# Mutations in a minibinder designed against CcmA

The binding site on the bacterial cell shape determination protein CcmA poses a mixed chemical problem. Its two strands offer backbone groups for hydrogen bonding, but their hydrophobic side chains are interspersed with acidic and basic ones. A partner has to pair with the backbone, cover the nonpolar surface and accommodate the charges. All structures and binding effects described here are computed, not measured.

Target sequence: MEMLKRTKSENDITDPAPGPVSAAGKTIIGRQVAIDGGIQGSEDLVIEGTVRGSIELEKFHLTVGTKGKVEAEIRAGNVTVSGQLKGNINALDRVDITKDADFNGEIKTKRISVEDGAYLKAVIEVERESQKKVEPVSKTNDSFASAPGKEPIPLVSEGDKGK

Starting binder, 76 residues: GPPAAPYPGTLYVDLDEMPDVPRLKITIERRPDGLLRIPSAYYKRADAPEDEEDPSKWPPLRVVERDGVLYLVPAN

Co-folded model of the target and the binder:
Amino acid sequence: MEMLKRTKSENDITDPAPGPVSAAGKTIIGRQVAIDGGIQGSEDLVIEGTVRGSIELEKFHLTVGTKGKVEAEIRAGNVTVSGQLKGNINALDRVDITKDADFNGEIKTKRISVEDGAYLKAVIEVERESQKKVEPVSKTNDSFASAPGKEPIPLVSEGDKGK
Amino acid sequence: GPPAAPYPGTLYVDLDEMPDVPRLKITIERRPDGLLRIPSAYYKRADAPEDEEDPSKWPPLRVVERDGVLYLVPAN
């Protein structure tokens, strides 16, 4: 039974965003390293080598560098892809697909950016997960959903002026 | 409109800038010809039933370009 001891401490009190949660540590998988298996951690990870399997970083940042080659299921807070990545990304907050990226697979995230030049084939699902949890203020859902609902989608731009 | 984006540019999607859209789903690819294509893009309306998970019942999105940035907007 390990472990809840630390679990209780950090999970339960998970210090409400203790700010420094992540920046302190960063792990780099170098170009000469190949990993076949699972990576689990609570810090930022940069991959310049080869990884196959799974990567779980909680809320921390995964970066696949330009020389990185990853074939994995990925769960992280943020993911930046600048190298080769094949698989599924589940990011809590953000995915950035940079111009040097070669991506194939599925992405679930709250926001995503795909730079011009990126080479990819993907199914991307973008979703805010907090909608249901803030439901305790259910009146918020009821009034906001109904009141502003006349605009079916909040556009970043003037939208469909073209057609 | 066609979902393929004929323009070069960065595609950006942020649901915090789309408060009336709880979810959207897109298929995207960049073909060997260099063009970004979005074969399908759909969004769930905020007033849709909460258990509505079938994207085929979601209204479509189209791509709009502004200043080199590509955005998704309602098609209808």

In the starting model, the binder's first strand pairs with target Ile112 and Val114, and its second runs along the target from Leu120 to Arg128. Each mutant is made from the running best and compared with it.

## P8H

P8H has a positive predicted effect and becomes the running best. Binder position 8 lies in a loop, where proline and histidine alike only graze target Asp116. Histidine is more polar and frees the backbone, but the contacts do not explain the gain.

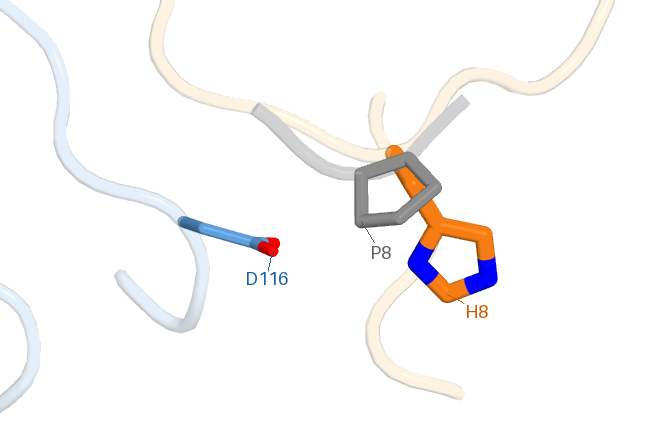
P8H near target Asp116, with the old side chain in gray, the new one in orange and target residues in blue. Throughout, dashed lines are the polar contacts of just the one model drawn; a bond that most other predictions lack is treated as absent in the text.

## L11W

L11W is predicted to be severely damaging and is discarded. Binder Leu11, in the first strand, forms a backbone hydrogen bond with target Val114, whereas the mutant yields no reliable model of the complex. The indole ring may be too bulky for the space where the strands meet.

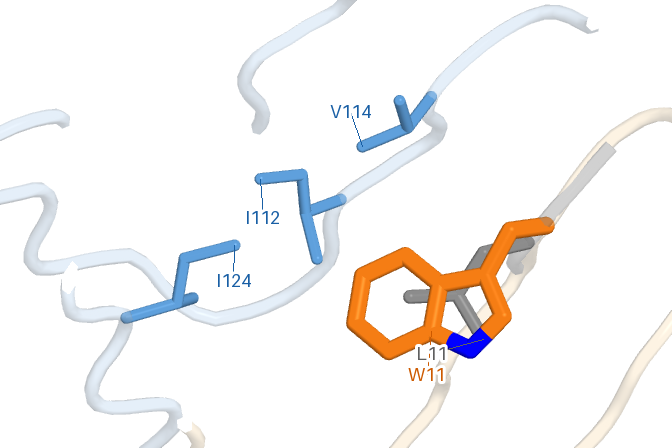
L11W laid onto the earlier design's pose, with target Ile112, Val114 and Ile124.

## D14L

D14L ranks lower, so aspartate stays. Binder Asp14, in the first strand, rests against target Arg111, which leucine hardly reaches. Elsewhere, binder Lys25 loses its packing and salt bridge with target Glu125, and binder Arg23 packs there instead. A nonpolar side chain may be a poor neighbor for this basic part of the target.

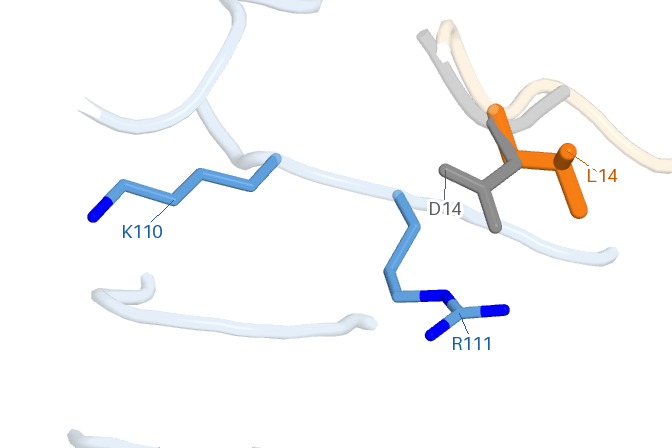
D14L beside target Lys110 and Arg111.

## L24M

L24M is predicted to be advantageous and is carried forward. In the binder's second strand, methionine keeps both the backbone hydrogen bond and the packing that leucine has with target Val126. The new contacts form in the preceding loop: binder Leu15 pairs with the backbone of target Lys110, and binder Asp16 packs against that lysine and forms a salt bridge with it. The flexible, unbranched methionine may let this loop settle more closely onto the target.

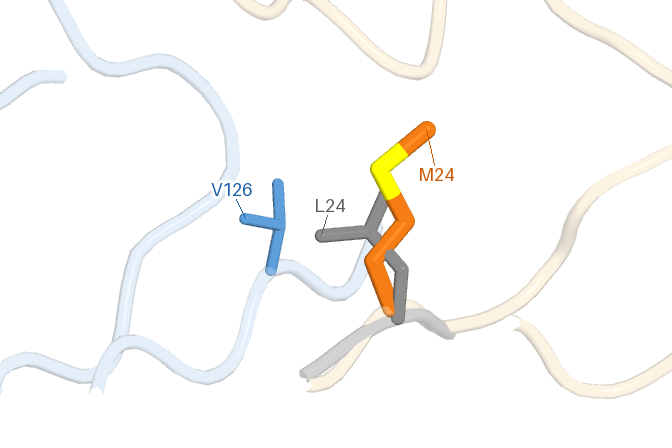
L24M beside target Val126.

## D14E + R31M

For D14E + R31M the predicted effect is strongly negative, and neither mutation is kept. Binder Asp14 lies against target Arg111 and binder Arg31, in the second strand, brushes Tyr119, but neither replacement holds a consistent contact. The links from binder Leu15 and Asp16 to target Lys110 also disappear. Glutamate preserves the charge at position 14, so charge there is not enough to protect this mutant, although either mutation could be responsible.

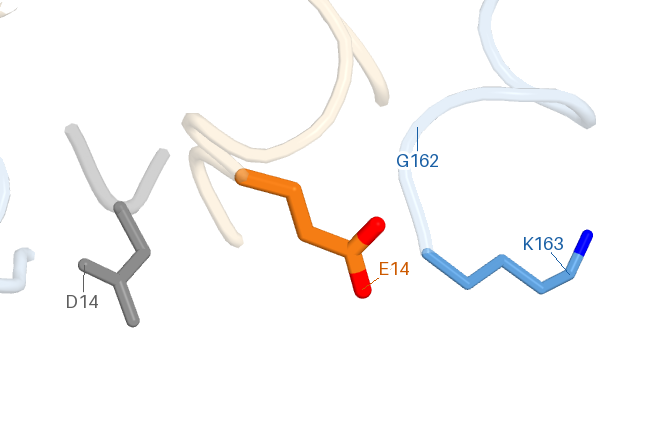
D14E, with the old binder laid onto the new pose and target Gly162 and Lys163 drawn.

## T27E

T27E is predicted to be tolerated, with no clear gain, and the running best is unchanged. At this second-strand position of the binder, threonine and glutamate both make only glancing contact with target Ala122 and Val123, which may be why the added charge matters little. A salt bridge appears between binder Asp16 and target Arg111 without lifting the rank.

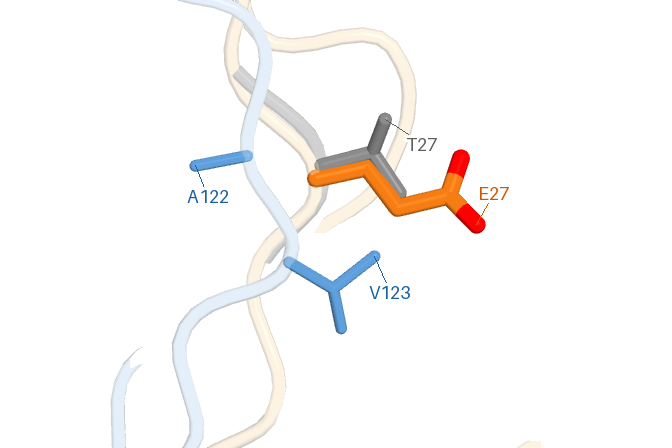
T27E near target Ala122 and Val123.

## R37S

R37S ranks higher and joins the running best. Position 37 is in the binder's third strand, and neither arginine nor serine has a lasting contact with the target, so the effect is presumably indirect. The backbone of binder Gly9 gains a hydrogen bond to target Asp116, and binder Arg30 shifts its packing from Asp116 to Tyr119. Binder Tyr12 and Pro32 lose their packing on Ser113 and Tyr119, respectively.

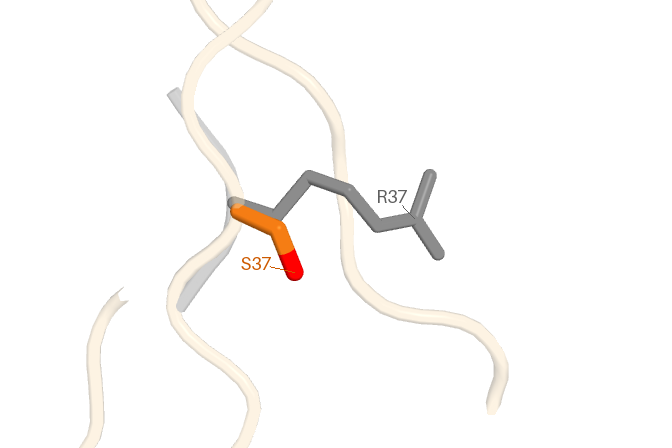
R37S, with no target residue close enough to be drawn.

## L36H

L36H ranks far lower and is dropped. Binder Leu36, also in the third strand, lightly touches target Leu120. Histidine skims Val114, Glu115, Ala118 and Leu120 without packing firmly on any of them. A likely explanation is that a polar ring is costly beside this largely hydrophobic patch, or that it disturbs the binder's own packing.

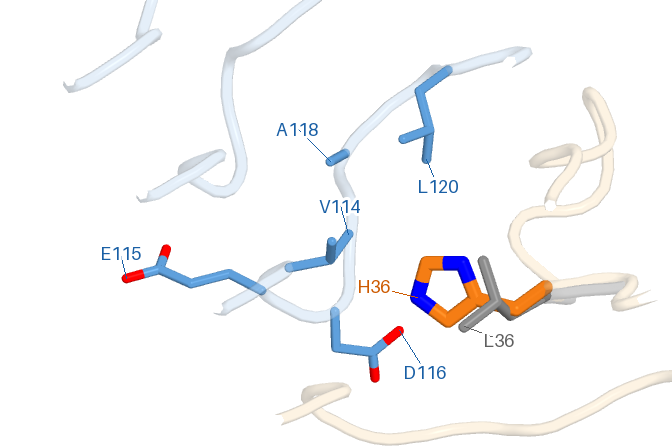
L36H among target Val114, Glu115, Asp116, Ala118 and Leu120.

## P22R

The predicted effect of P22R is neutral, and it is not adopted. Binder Pro22, at the start of the second strand, has a backbone hydrogen bond with target Arg128, while arginine sits only loosely by Val126, Glu127 and Arg128. Binder Pro19 also loses its backbone hydrogen bond to Arg128. These bonds therefore appear dispensable.

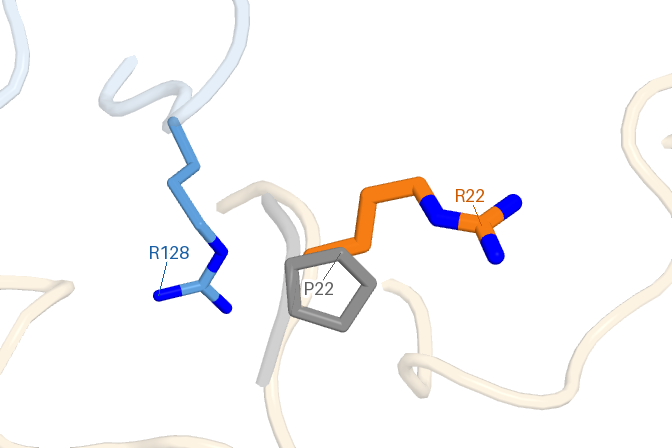
P22R beside target Arg128.

## V13W + D16E

V13W + D16E is predicted to be highly damaging, so both original residues remain. Binder Val13, in the first strand, packs between target Ile112 and Val126. Tryptophan keeps the backbone bond to Ile112 but packs only on Val126. In the loop, binder Asp16 has packing and a salt bridge with target Lys110, whereas glutamate merely grazes Arg128. Both a hydrophobic fit and a charge pair suffer, and their shares cannot be separated.

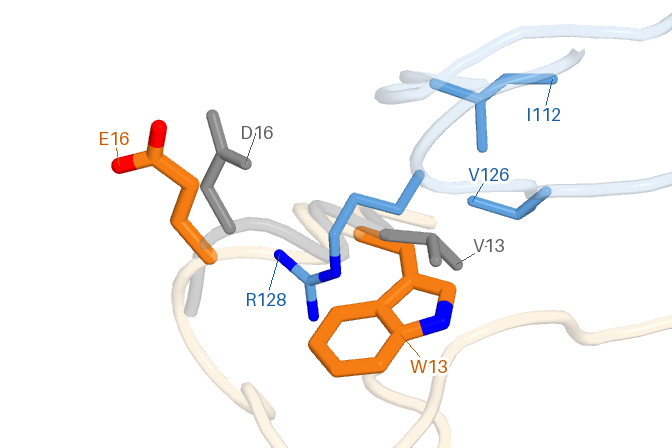
V13W + D16E, with the old binder laid onto the new pose and target Ile112, Val126 and Arg128 drawn.

## P22N + T27E

The predicted effect of P22N + T27E is positive, and both mutations enter the running best. Binder Asn22 gives up proline's backbone bond to target Arg128, binder Pro19 loses its bond to the same residue, and Glu27 stays in marginal contact with target Ala122 and Val123. Binder Asp16, however, gains a salt bridge with Arg128, which may contribute. T27E alone was neutral in an earlier background, but P22N is not tested alone, so the gain belongs to the pair.

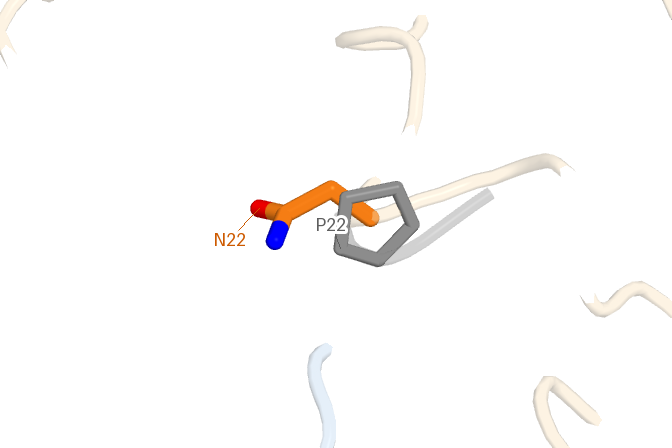
P22N, with the old binder laid onto the new pose and no target residue close enough to be drawn.

## R31F

With R31F the design ranks lower, and arginine is retained. Binder Arg31 now has no persistent target contact, and phenylalanine only brushes Tyr119. Binder Asp16 gains a salt bridge with target Arg111 and binder Arg30 packs on Asp116, so the contacts do not account for the decline. A hydrophobic ring that finds little to cover may be a liability.

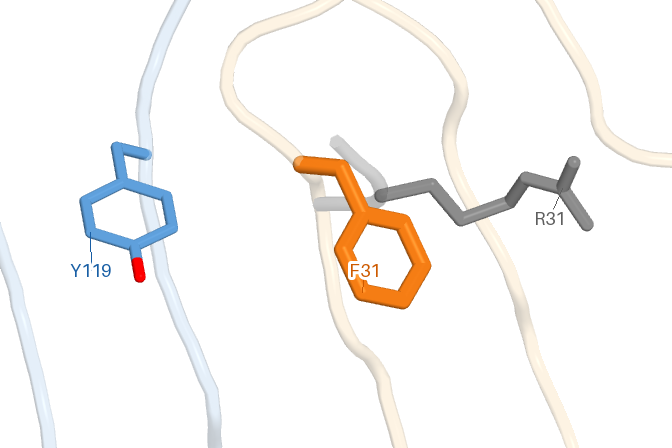
R31F near target Tyr119.

## V13P + V21F

V13P + V21F has a strongly negative predicted effect and is rejected. Proline, which lacks an amide hydrogen, loses the backbone bond of binder Val13 to target Ile112. It still packs on Ile112, but no longer on Val126. In the loop, binder Phe21 lies against target Arg128 in place of valine's backbone hydrogen bond.

The binder shifts on the target. Its Asp14 loses packing on Arg111, and its Leu15 loses the Lys110 bond and Val126 packing, while Thr10 gains packing on Val114 and Asn22 a backbone bond to Arg128. Broken strand pairing is a plausible cause, though neither mutation is isolated.

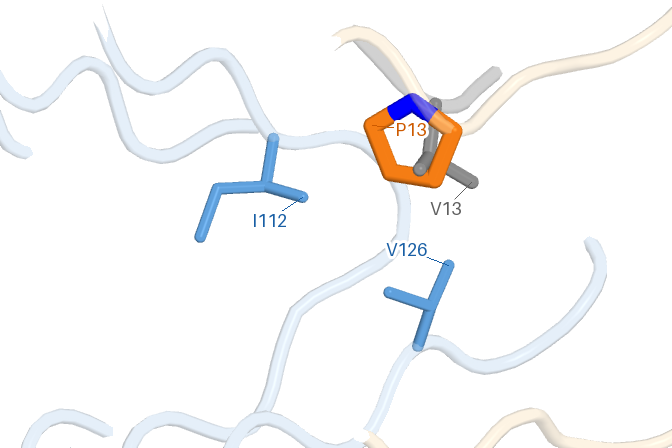
V13P beside target Ile112 and Val126.

## E27Q + D33N

E27Q + D33N is predicted to be damaging and is not kept. Binder Gln27 is as peripheral to target Ala122 and Val123 as glutamate is, and binder loop position 33 has no stable target contact with either side chain. The contacts offer no explanation. Both mutations remove a negative charge, so longer-range electrostatics could be involved.

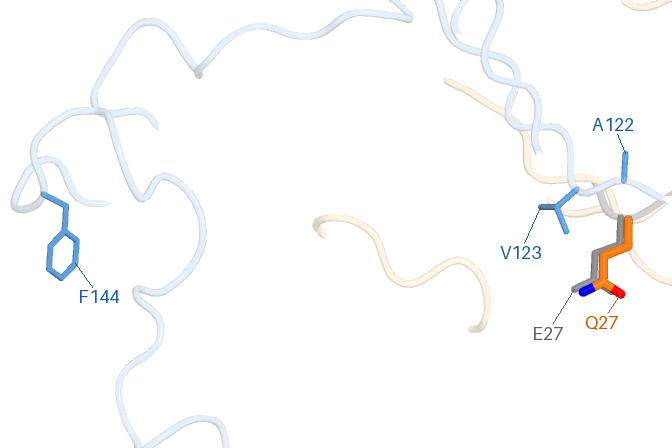
E27Q with target Ala122, Val123 and Phe144.

## V13K + M24L

V13K + M24L ranks much lower, leaving the running best in place. Binder Lys13 keeps the backbone bond to target Ile112 but loses valine's packing on Ile112 and Val126, a hydrophobic setting that is probably ill suited to a charge. Binder Leu24 contacts Val126 as methionine does, while binder Asp16 stops packing on Lys110. This mutant alone cannot show which mutation matters more.

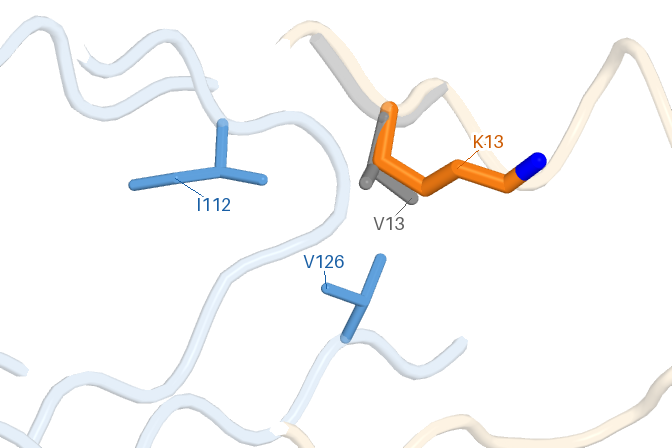
V13K beside target Ile112 and Val126.

## R31Y

The predicted effect of R31Y is negative, and it is set aside. Neither arginine nor tyrosine at binder position 31 engages the target consistently, but the salt bridge between binder Asp16 and target Arg128 is lost. Every mutant that replaces Arg31 with an uncharged residue ranks lower, suggesting an indirect role for its charge or polarity.

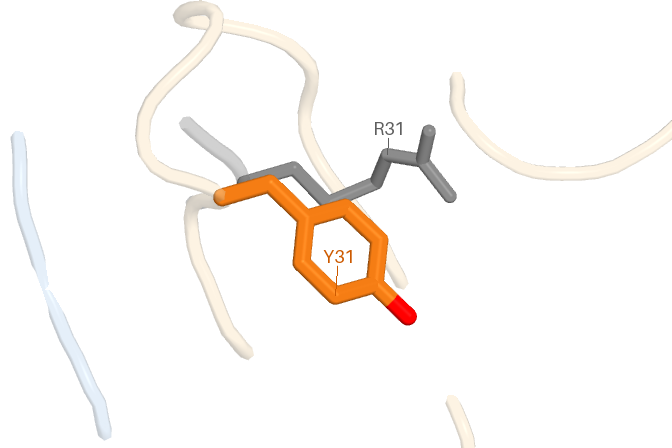
R31Y, with no target residue close enough to be drawn.

## D14Q

D14Q is predicted to be tolerated but brings no advantage, so Asp14 remains. Here binder Asp14 has both packing and a salt bridge with target Arg111, whereas glutamine only skirts Lys110 and Arg111. Binder Asp16 takes up a salt bridge with Arg111, which may compensate.

Elsewhere, binder Tyr12 gains packing on Ser113 and Asn22 a backbone bond to Arg128, while Leu11 loses packing on Val114, Leu15 its bond to Lys110, and Asp16 its packing there. Set against D14L, this suggests that polarity matters more than charge at position 14.

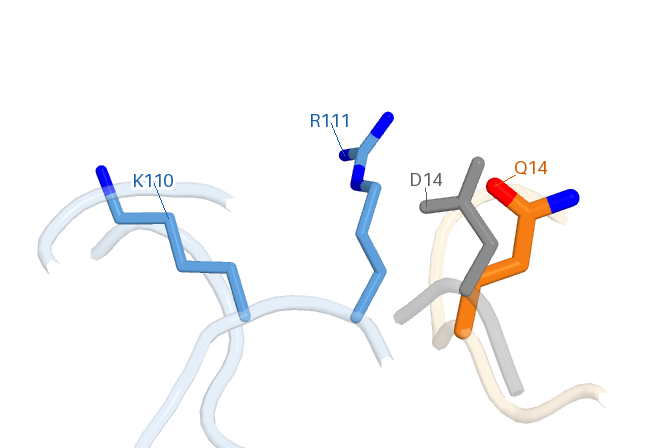
D14Q beside target Lys110 and Arg111.

## M24L

On its own, M24L is predicted to be severely damaging, and methionine stays. Leucine at binder position 24 preserves the backbone bond and packing with target Val126, yet binder Asp16 loses its packing and salt bridge with Lys110. This mirrors L24M and supports the inference that methionine helps position the loop. It also means that the decline of V13K + M24L need not come from the lysine.

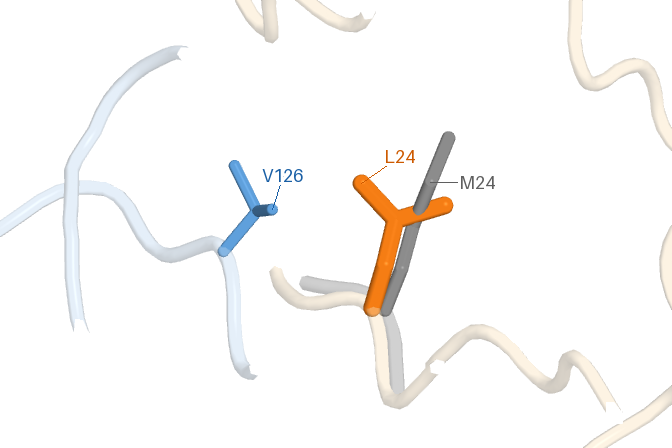
M24L, with the old binder laid onto the new pose and target Val126 drawn.

## The final design

The best design carries P8H + P22N + L24M + T27E + R37S. It ranks far higher than the starting binder, and its interface is predicted with confidence.

Final sequence: GPPAAPYHGTLYVDLDEMPDVNRMKIEIERRPDGLLSIPSAYYKRADAPEDEEDPSKWPPLRVVERDGVLYLVPAN

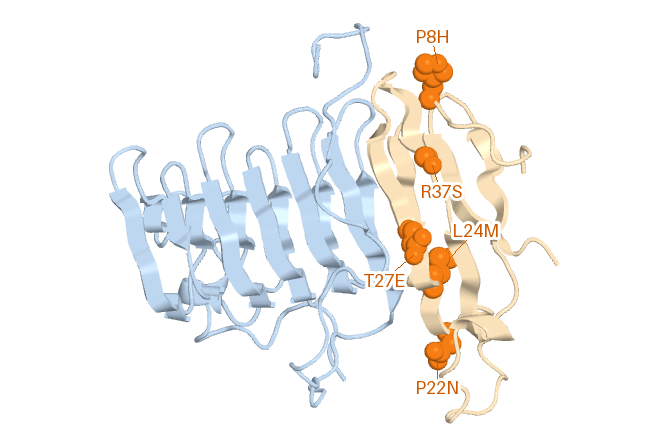
The final complex, with the target in pale blue, the binder in pale orange and side chains that differ from the start as orange spheres.

## What the predictions favor on CcmA

The predictions favor a binder that pairs with both target strands. Binder Leu11, Val13 and Leu15 bond to the backbone of target Val114, Ile112 and Lys110, while Met24, Ile26, Ile28 and Arg30 bond to Val126, Ile124, Ala122 and Leu120. Aliphatic side chains cover the hydrophobic surface, notably Leu11 on Val114, Val13 on Ile112 and Val126, and Ile28 on Leu120, Ala122 and Ile124. The clearest preference is for methionine over leucine at position 24.

At the charged margins, the models favor binder Asp16 between target Lys110 and Arg128, and aspartate or glutamine at position 14 beside Arg111. Binder Arg30 pairs with target Asp116 throughout the start and final models, though it is never varied. Positions 22 and 27 accept polar or charged residues, and His8 and Ser37 help despite little or no direct contact.

The predictions disfavor tryptophan at position 11, leucine at 14, histidine at 36 and aromatic residues at 31. Valine is the safest choice at 13, although its bulky, charged and proline replacements are all tested alongside other mutations.